Mutating a minibinder against a cyclic nucleotide-binding domain protein

The target is a cyclic nucleotide-binding domain-containing protein from Rhodobacterales.

Target sequence: MALVQKNINWKPYEVIYSAGEEPNGVYLIKEGTVELYTPEGLKLNEIGESEIFGESSIMLGTKRTVTAKTGKQNVFASFIPKLNFLQLIEKNVALSALIKKTQLRLIDSNNQSQELTNEIEKLASLIENTKSDTKKIDKIIDGIRSKLKSNKYVD

Starting binder: SEALERFESFLRSIRREFKEASEADFEDDDDYSSPALDREFSRATLRFIFFLAEFAPELSDEEIDSLVSRFFRVVFQ

Predicted starting complex, target first:
Amino acid sequence: MALVQKNINWKPYEVIYSAGEEPNGVYLIKEGTVELYTPEGLKLNEIGESEIFGESSIMLGTKRTVTAKTGKQNVFASFIPKLNFLQLIEKNVALSALIKKTQLRLIDSNNQSQELTNEIEKLASLIENTKSDTKKIDKIIDGIRSKLKSNKYVD
Amino acid sequence: SEALERFESFLRSIRREFKEASEADFEDDDDYSSPALDREFSRATLRFIFFLAEFAPELSDEEIDSLVSRFFRVVFQ
């Protein structure tokens, strides 16, 4: 099976992909910077040369969760189409094992975020329904703070 | 070949990056896990896939399997 990659160029401030789109592939930045935005338009991060982006939605089986846009420089990148990326993983057992380890870590991070969201909703319910039970609220808050300190953002 | 020379250079950079990540986590975090090593593992794996995509037309299946085996040893040693 032939591996396929392409070289792509953008001018400054061009949209590479938008949140909500089906993922088309994975990118490796060779020159310039790429900015990542929430669907609401808030800038999350800026990534540069030798950084890879666009892999998470493919590995998690989701649509794009952020908008990727070139920064103030021309951007040059390598691109592997989604189907070629998935075929490579499925064809080679050792590569499949390497990528599976990465995928499992992304899944764990996503599950931890869901657990944290559930705890926040419990806290909101307690605050709305309980006016004087501060010990329960404090215990939940301490648990959330502990989880936030042990969980760092995943790029 | 040129592909093999570039692969050796790639492996040297990965070894250096893993050493730096190991030292960063160990100095200040001694209890839970190695988040820096996990990030470097994922980054290195994806960069290796881009290397294969670039050079696969020049390589036999046996050469590709050899490169995969050698990369595997570096990231799991």
């Amino acid at each position: 099976m032939a591996l396929v990659q392409k070289n792509i160029n953008w001018k400054p401030y061009e949209v590479i992909y938008s949140a909500g789109e089906e993922p088309n592939g994975v990118y490796l930045i060779k020159e310039g910077t790429v900015e990542l935005y929430t669907p609401e338009g808030l800038k999350l991060n800026e990534i540069g040369e030798s950084e890879i982006f666009g892999e998470s939605s493919i590995m998690l089986g989701t649509k794009r969760t952020v908008t990727a846009k070139t920064g103030k420089q021309n951007v040059f990148a390598s691109f592997i189409p989604k189907l070629n990326f998935l075929q490579l993983i499925e064809k080679n057992v050792a590569l499949s094992a390497l990528i599976k380890k990465t995928q499992l870590r992304l899944i764990d991070s996503n599950n931890q975020s869901q657990e944290l969201t559930n705890e926040i909703e419990k806290l909101a319910s307690l605050i709305e329904n309980t006016k004087s039970d501060t010990k329960k609220i404090d215990k939940i808050i301490d648990g959330i703070r502990s989880k936030l300190k042990s969980n760092k953002y995943v790029d | 070949s040129e592909a093999l020379e570039r692969f050796e250079s790639f492996l040297r950079s990965i070894r250096r990056e893993f050493k730096e990540a190991s030292e960063a986590d160990f100095e200040d975090d001694d209890d839970y896990s190695s988040p820096a090593l996990d990030r470097e593992f994922s980054r290195a794996t994806l960069r290796f896939i881009f290397f294969l995509a670039e050079f696969a037309p020049e390589l036999s299946d046996e050469e590709i399997d050899s490169l995969v085996s050698r990369f595997f040893r570096v990231v799991f040693q």

All structures and binding changes described here are computed predictions, not laboratory measurements.

1. True or false: with Thr45 to Leu, the binder no longer binds as well as the reference (the best design so far, here the starting binder). Prediction: true, it binds less well. Thr45, on the binder's second helix, rests against the target's Leu98 and Ile99, while the leucine variant has no reliable placement on the target. Adding nonpolar bulk is apparently not enough here, and the mutation is dropped.

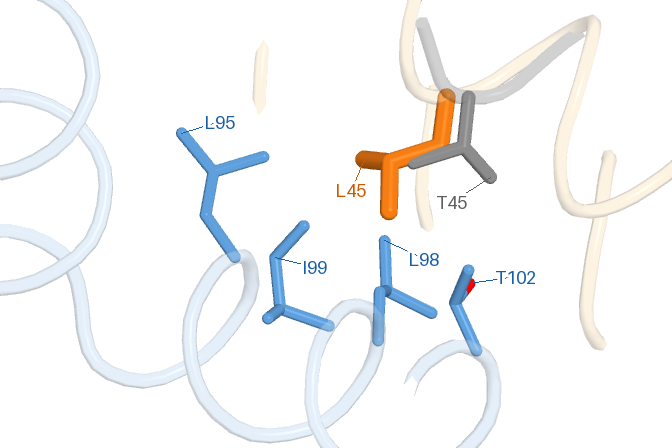
Thr45 to Leu near target Leu95, Leu98, Ile99 and Thr102, with the old side chain gray, the new one orange and target residues blue. Here and below, any dashes link polar atoms that lie close in one sampled model; the text goes by what most predictions agree on, which may be fewer bonds.

2. Is the variant combining Arg43 to Ser and Glu54 to Leu worth pursuing for binding? Prediction: no, it binds worse. Both sit on the second helix. Arg43 only grazes target Ser50, Glu51 and Ile52, and Glu54 grazes target Gln5, yet the variant cannot be docked with confidence. Such light contacts do not explain the loss, and neither mutation can be blamed individually.

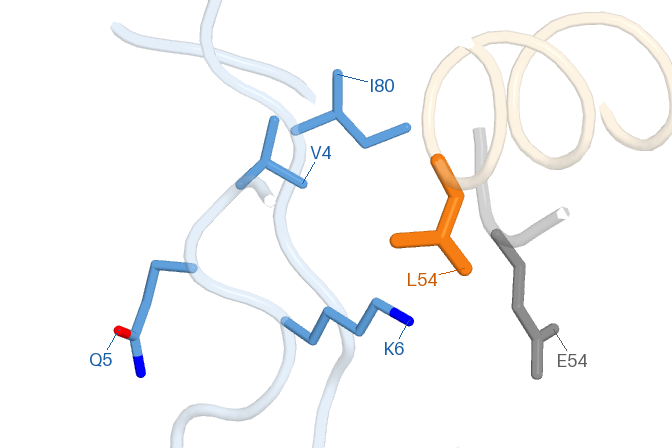
Glu54 to Leu near target Val4, Gln5, Lys6 and Ile80.

3. Does the Leu46 to Tyr variant outperform the reference at binding? Prediction: no, they perform about alike. Leu46, in the second helix, lies against target Ile52, Glu55, Met59 and Phe85. Tyrosine gives up Met59 but reaches Ile99 and Thr102, and binder Phe41 also picks up Thr102. The site seems to have room for a ring without rewarding it, so leucine stays.

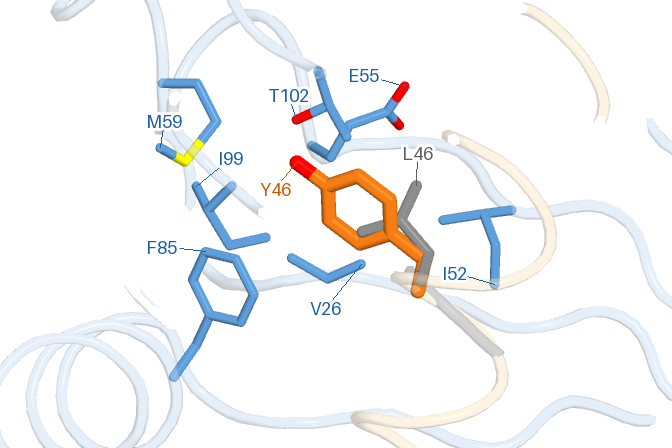
Leu46 to Tyr among target Ile52, Glu55, Met59, Phe85, Ile99 and Thr102.

4. With Phe50 to Tyr, would the binder hold the target more firmly? Prediction: no, far less firmly. Phe50 projects from the second helix into a largely nonpolar site on the target's strands, formed by Val26, Tyr27, Leu28, Ile52, Ser78, Phe79 and Ile80. Tyrosine adds only a hydroxyl, but no dependable complex emerges. The site probably lacks the space or the hydrogen-bond partner that this group needs.

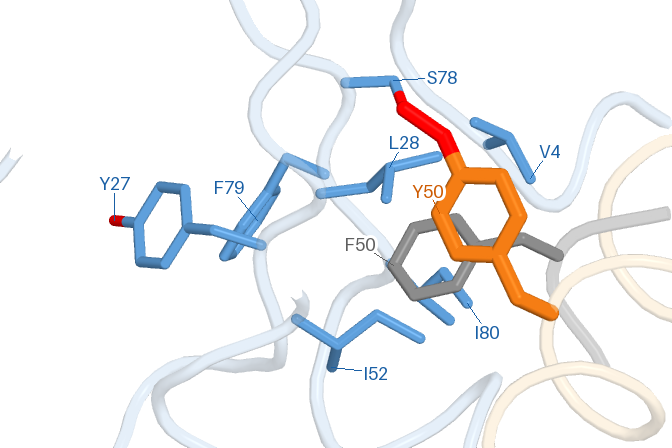
Phe50 to Tyr beside target Tyr27, Leu28, Ile52, Ser78, Phe79 and Ile80.

5. Does Ile49 to Leu weaken binding? Prediction: yes, severely. Ile49, also on the second helix, nestles against target Phe85, Leu88 and Ile99, and with leucine the binder's position becomes uncertain. The two side chains have the same size and similar hydrophobicity but branch at different carbons, which suggests that this patch is sensitive to shape.

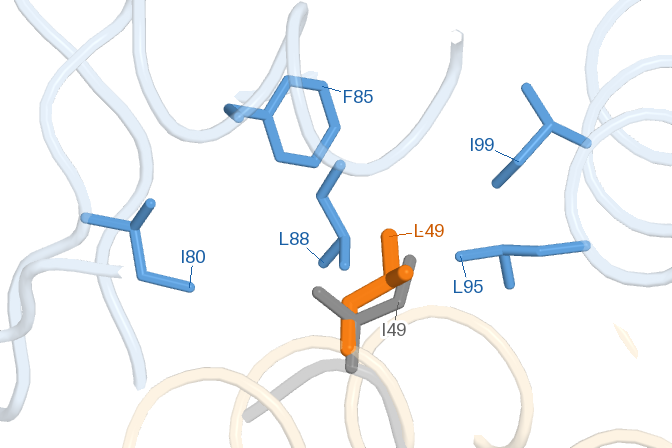
Ile49 to Leu near target Phe85, Leu88, Leu95 and Ile99.

6. True or false: with Asp38 to Gly, the binder no longer binds as well as the reference. Prediction: false, it binds about as well. Asp38, early in the second helix, leans on target Arg105. Glycine hardly reaches that arginine, and binder Ala56 loses touch with target Leu3. Neither contact seems to contribute much in this design, but with no gain, aspartate is retained.

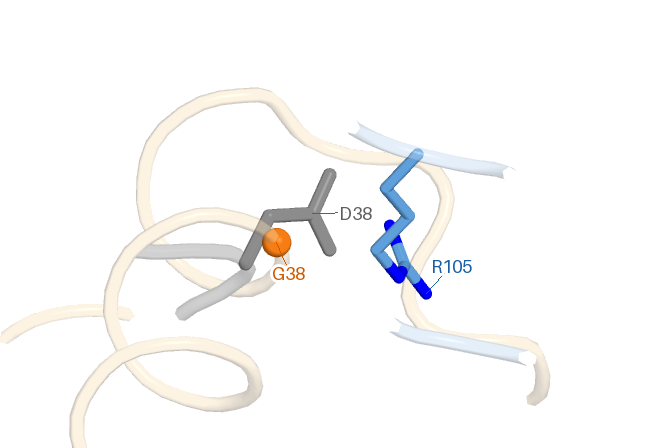
Asp38 to Gly beside target Arg105.

7. Is the Ser42 to Asn variant worth pursuing for binding? Prediction: no, it binds worse. Ser42, on the second helix, donates or accepts a hydrogen bond with target Thr102. Asparagine still touches Thr102 but does not make that bond. Nearby, binder Phe41 gains Thr102, and the contact with target Leu95 passes from binder Phe48 to Ile49. The longer polar side chain probably has the wrong geometry for so close a partner.

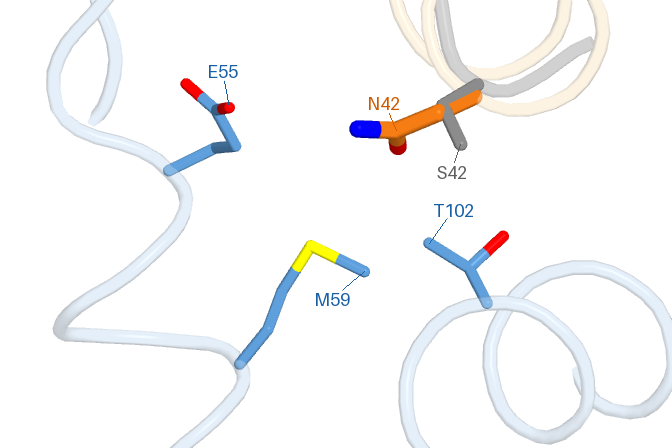
Ser42 to Asn near target Glu55, Met59 and Thr102.

8. Does the Ser42 to Pro variant outperform the reference at binding? Prediction: no, it underperforms. Proline also touches target Thr102 without a hydrogen bond. Binder Phe41 gains target Thr102 and Arg105, but binder Asp38, Thr45 and Ala56 lose target Arg105, Ile99 and Leu3, respectively. The missing hydroxyl is a likely cause, and proline may also distort the helix.

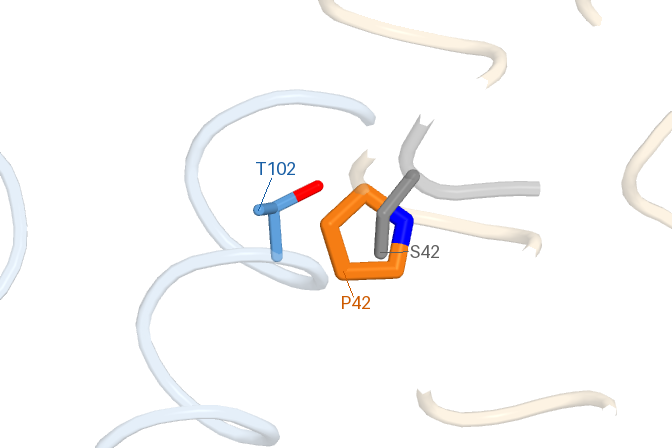
Ser42 to Pro beside target Thr102.

9. With Phe26 to His and Phe72 to Ala together, would the binder hold the target more firmly? Prediction: yes, more firmly. Position 26, on the first helix, has no lasting target contact with either side chain. Phe72, on the third helix, lies against target Ala94 and Leu98, and alanine gives up both. These contacts do not explain the gain, and credit cannot be divided between the mutations. Both enter the new reference.

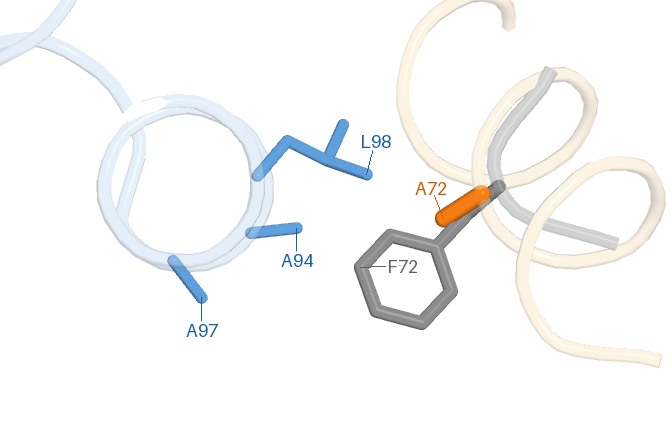
Phe72 to Ala near target Ala94, Ala97 and Leu98.

10. Does Phe50 to Met weaken binding? Prediction: yes, greatly. In the current reference, Phe50 still sits against target Val26, Tyr27, Leu28, Ile52, Ser78 and Ile80. With methionine, the binder finds no convincing position. Methionine is nonpolar too, but its flexible chain probably cannot fill this site as a flat, rigid ring does.

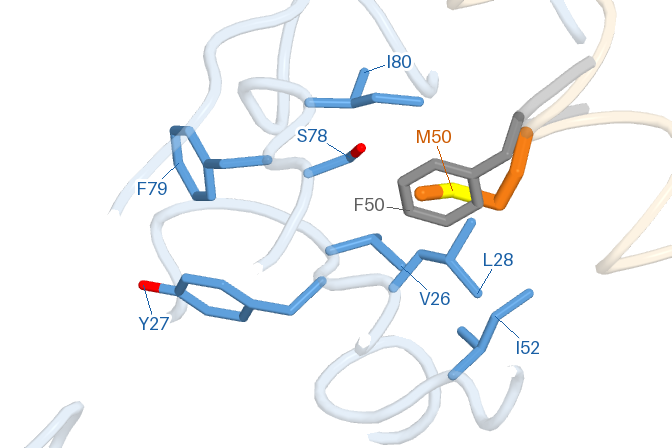
Phe50 to Met among target Val26, Tyr27, Leu28, Ile52, Ser78, Phe79 and Ile80.

11. True or false: with Arg47 to Trp, the binder no longer binds as well as the reference. Prediction: true, it binds less well. Arg47, on the second helix, touches target Ile52. Tryptophan keeps that contact, adds target Leu28 and Ser50, and hydrogen-bonds to the Ser50 backbone, while binder Val75 gains target Leu98. The contacts leave the decline unexplained, and show that touching more of the target need not improve a design.

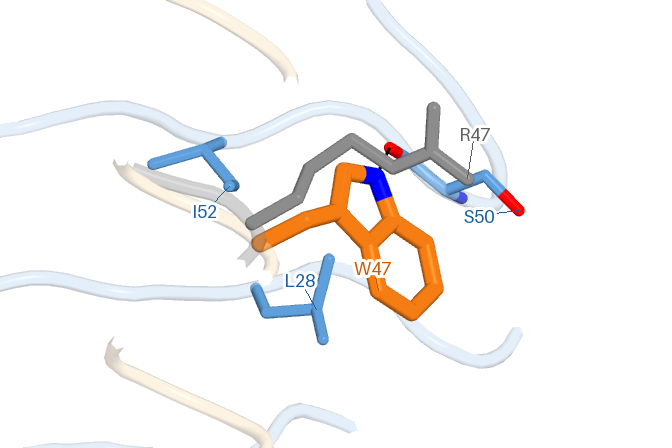
Arg47 to Trp beside target Leu28, Ser50 and Ile52.

12. Is the variant combining Ser34 to Arg and Ser42 to Ala worth pursuing for binding? Prediction: no, it binds worse. Ser34, in a binder loop, has no persistent target contact, and arginine there brings a positive charge close to target Arg105. Ser42 hydrogen-bonds to Arg105 in this reference, whereas alanine merely brushes target Thr102. Charge repulsion, the lost bond or both could be responsible.

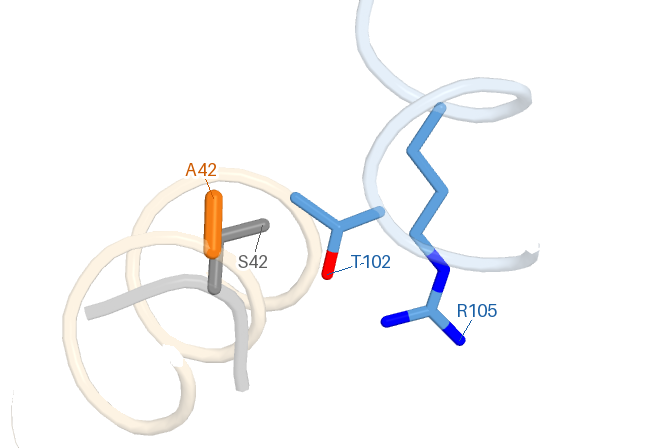
Ser42 to Ala near target Thr102 and Arg105.

13. Does the Phe76 to Leu variant outperform the reference at binding? Prediction: yes, it outperforms. Phe76, in the binder's C-terminal tail, rests on target Leu98 and Lys101, and leucine keeps only Leu98. Elsewhere, binder Arg43 forms a salt bridge with target Glu51, and binder Ile49 reaches target Leu95. The smaller side chain may let the second helix settle more favorably. Leu76 is carried into the reference.

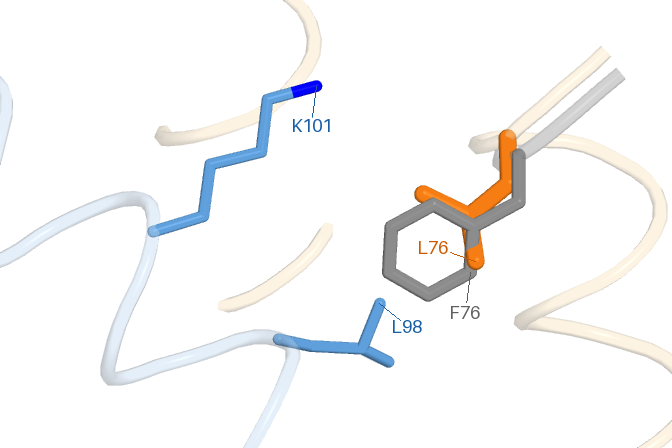
Phe76 to Leu beside target Leu98 and Lys101.

14. With Phe50 to Trp and Ala53 to Val together, would the binder hold the target more firmly? Prediction: no, much less firmly. Phe50 occupies its site on the target's strands, and Ala53, one helical turn along, sits against target Gln5 and Ile80. With both enlarged, no trustworthy complex is obtained. Crowding is a plausible cause, though it could come from either position.

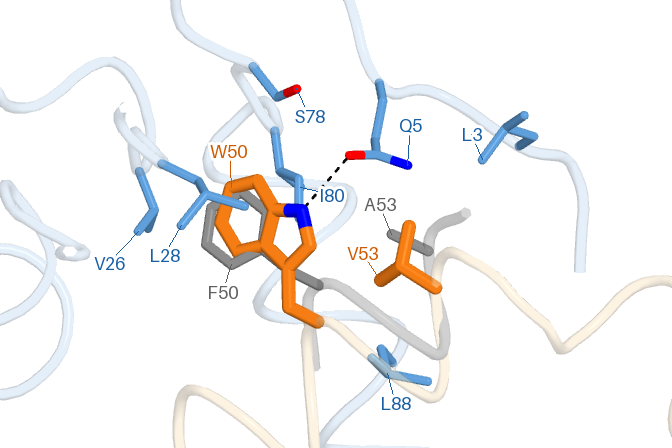
Phe50 to Trp and Ala53 to Val near target Gln5, Val26, Leu28, Ser78 and Ile80.

15. Does Phe50 to Val weaken binding? Prediction: yes, drastically. The ring's contacts with target Val26, Leu28, Ile52, Ile80 and their neighbors give way to an uncertain binding arrangement. Valine is probably too short for the site, and is also less comfortable in a helix. Together with the tyrosine and methionine variants, this points to a close fit for phenylalanine itself.

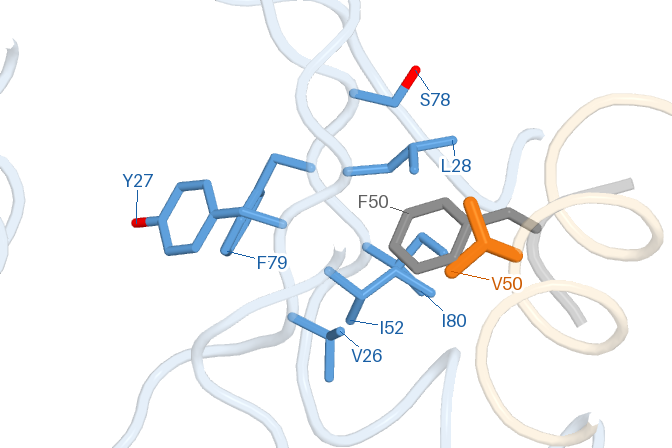
Phe50 to Val among target Val26, Tyr27, Leu28, Ile52, Ser78, Phe79 and Ile80.

16. True or false: with Ile49 to Glu and Leu52 to Asp, the binder no longer binds as well as the reference. Prediction: true, it binds far less well. Binder Ile49 now contacts target Phe85, Leu88, Leu95 and Ile99, while binder Leu52, on the same helix, skims Leu95. The variant has no reliable docking position. Burying negative charges against this nonpolar surface is probably costly, although the two effects cannot be separated.

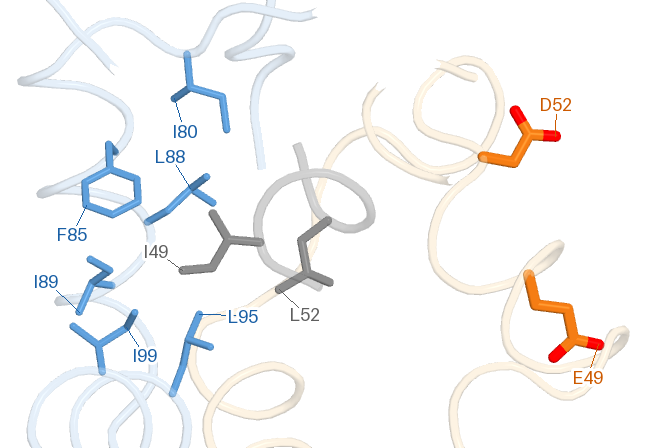
Ile49 to Glu and Leu52 to Asp, laid onto the earlier design's pose, near target Phe85, Leu88, Leu95 and Ile99.

17. Is the Thr45 to Tyr variant worth pursuing for binding? Prediction: yes, it binds better. Threonine touches target Leu98 and Ile99, whereas tyrosine lies against Ile89, Leu95 and Ile99 and hydrogen-bonds to the Ile89 backbone. The binder shifts as well. Its Asp38 gains target Thr102, and its Phe41 trades target Lys101 for Leu95 and Ile99, while the Arg43 salt bridge and Arg47's contact with target Ile52 disappear. A long ring with a polar tip probably supplies reach and anchoring that leucine cannot. Tyr45 joins the reference.

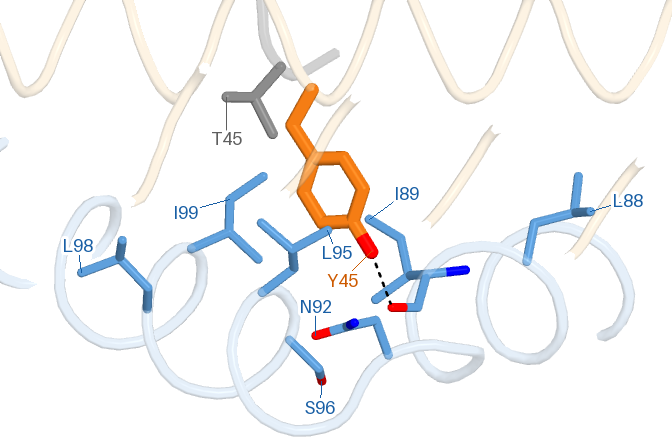
Thr45 to Tyr among target Leu88, Ile89, Asn92, Leu95, Leu98 and Ile99.

18. Does the Arg39 to Trp variant outperform the reference at binding? Prediction: no, it underperforms by a wide margin. Arg39, early in the second helix, lies against target Tyr153. Tryptophan loses that contact and only grazes target Leu106. Arginine's flexible, charged side chain may suit this spot near the target's C-terminus better than a bulky ring, although a lost contact alone hardly explains so large a drop.

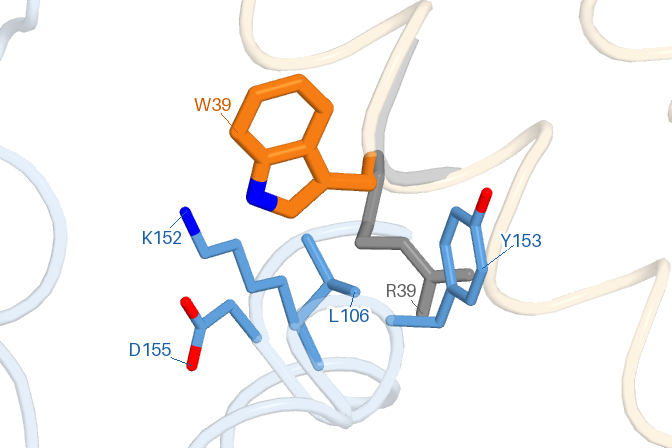
Arg39 to Trp near target Leu106, Lys152, Tyr153 and Asp155.

19. With Pro35 to Phe, would the binder hold the target more firmly? Prediction: no, about as firmly as before. Pro35, at the start of the second helix, makes no sustained target contact. Phenylalanine reaches target Leu106 and Ser109, while binder Pro57 and Ile64 pick up target Leu3 and Met1, respectively. These additions may be too peripheral to matter, and proline stays.

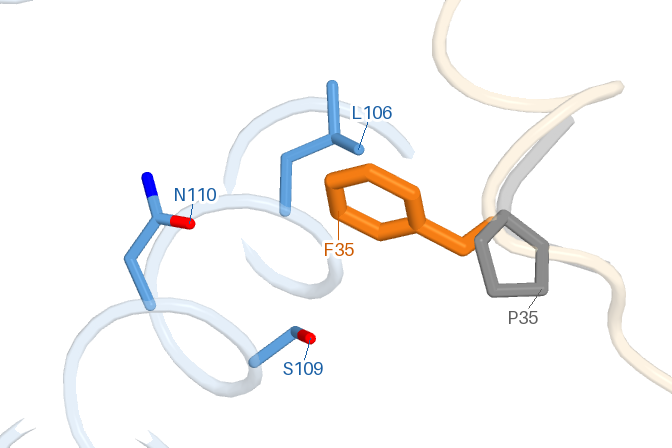
Pro35 to Phe near target Leu106, Ser109 and Asn110.

The best design overall is variant 17, which carries Phe26 to His, Thr45 to Tyr, Phe72 to Ala and Phe76 to Leu. It is predicted to bind far better than the starting binder, with a confidently modelled interface.

Final binder: SEALERFESFLRSIRREFKEASEADHEDDDDYSSPALDREFSRAYLRFIFFLAEFAPELSDEEIDSLVSRFARVVLQ

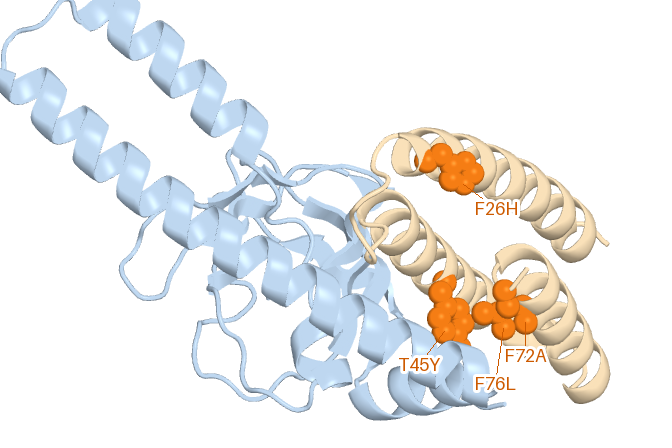
The whole final complex, with the target pale blue, the binder pale orange and the side chains that differ from the start shown as orange spheres.

The predictions favor a binder whose second helix presents closely fitted nonpolar side chains. Phe50 suits the site around target Val26, Leu28, Ile52 and Ile80, and Ile49 suits the patch around target Phe85 and Leu88. Position 45 favors tyrosine, which combines nonpolar contact with a hydrogen bond to the target's Ile89 backbone. Position 46 accepts leucine or tyrosine. Binder Phe41, never mutated here, covers target Leu95, Leu98, Ile99 and Thr102.

Around this core, the predictions favor a small hydrogen-bonding serine at binder position 42, paired with target Gln103 in the final model, and arginine at 39 against target Tyr153. Leucine is preferred to phenylalanine at 76, and Ala72 is favored in combination with His26. The final model also has salt bridges from binder Asp38 and Asp65 to target Arg105 and Lys91, respectively, though their value is not established.

The predictions argue against replacing binder Phe50 or Ile49, even conservatively, and against leucine at 45 or tryptophan at 39 or 47. More tentatively, since the evidence comes from paired mutations, they discourage acidic side chains at 49 and 52, extra bulk at 50 and 53, and positive charge next to target Arg105.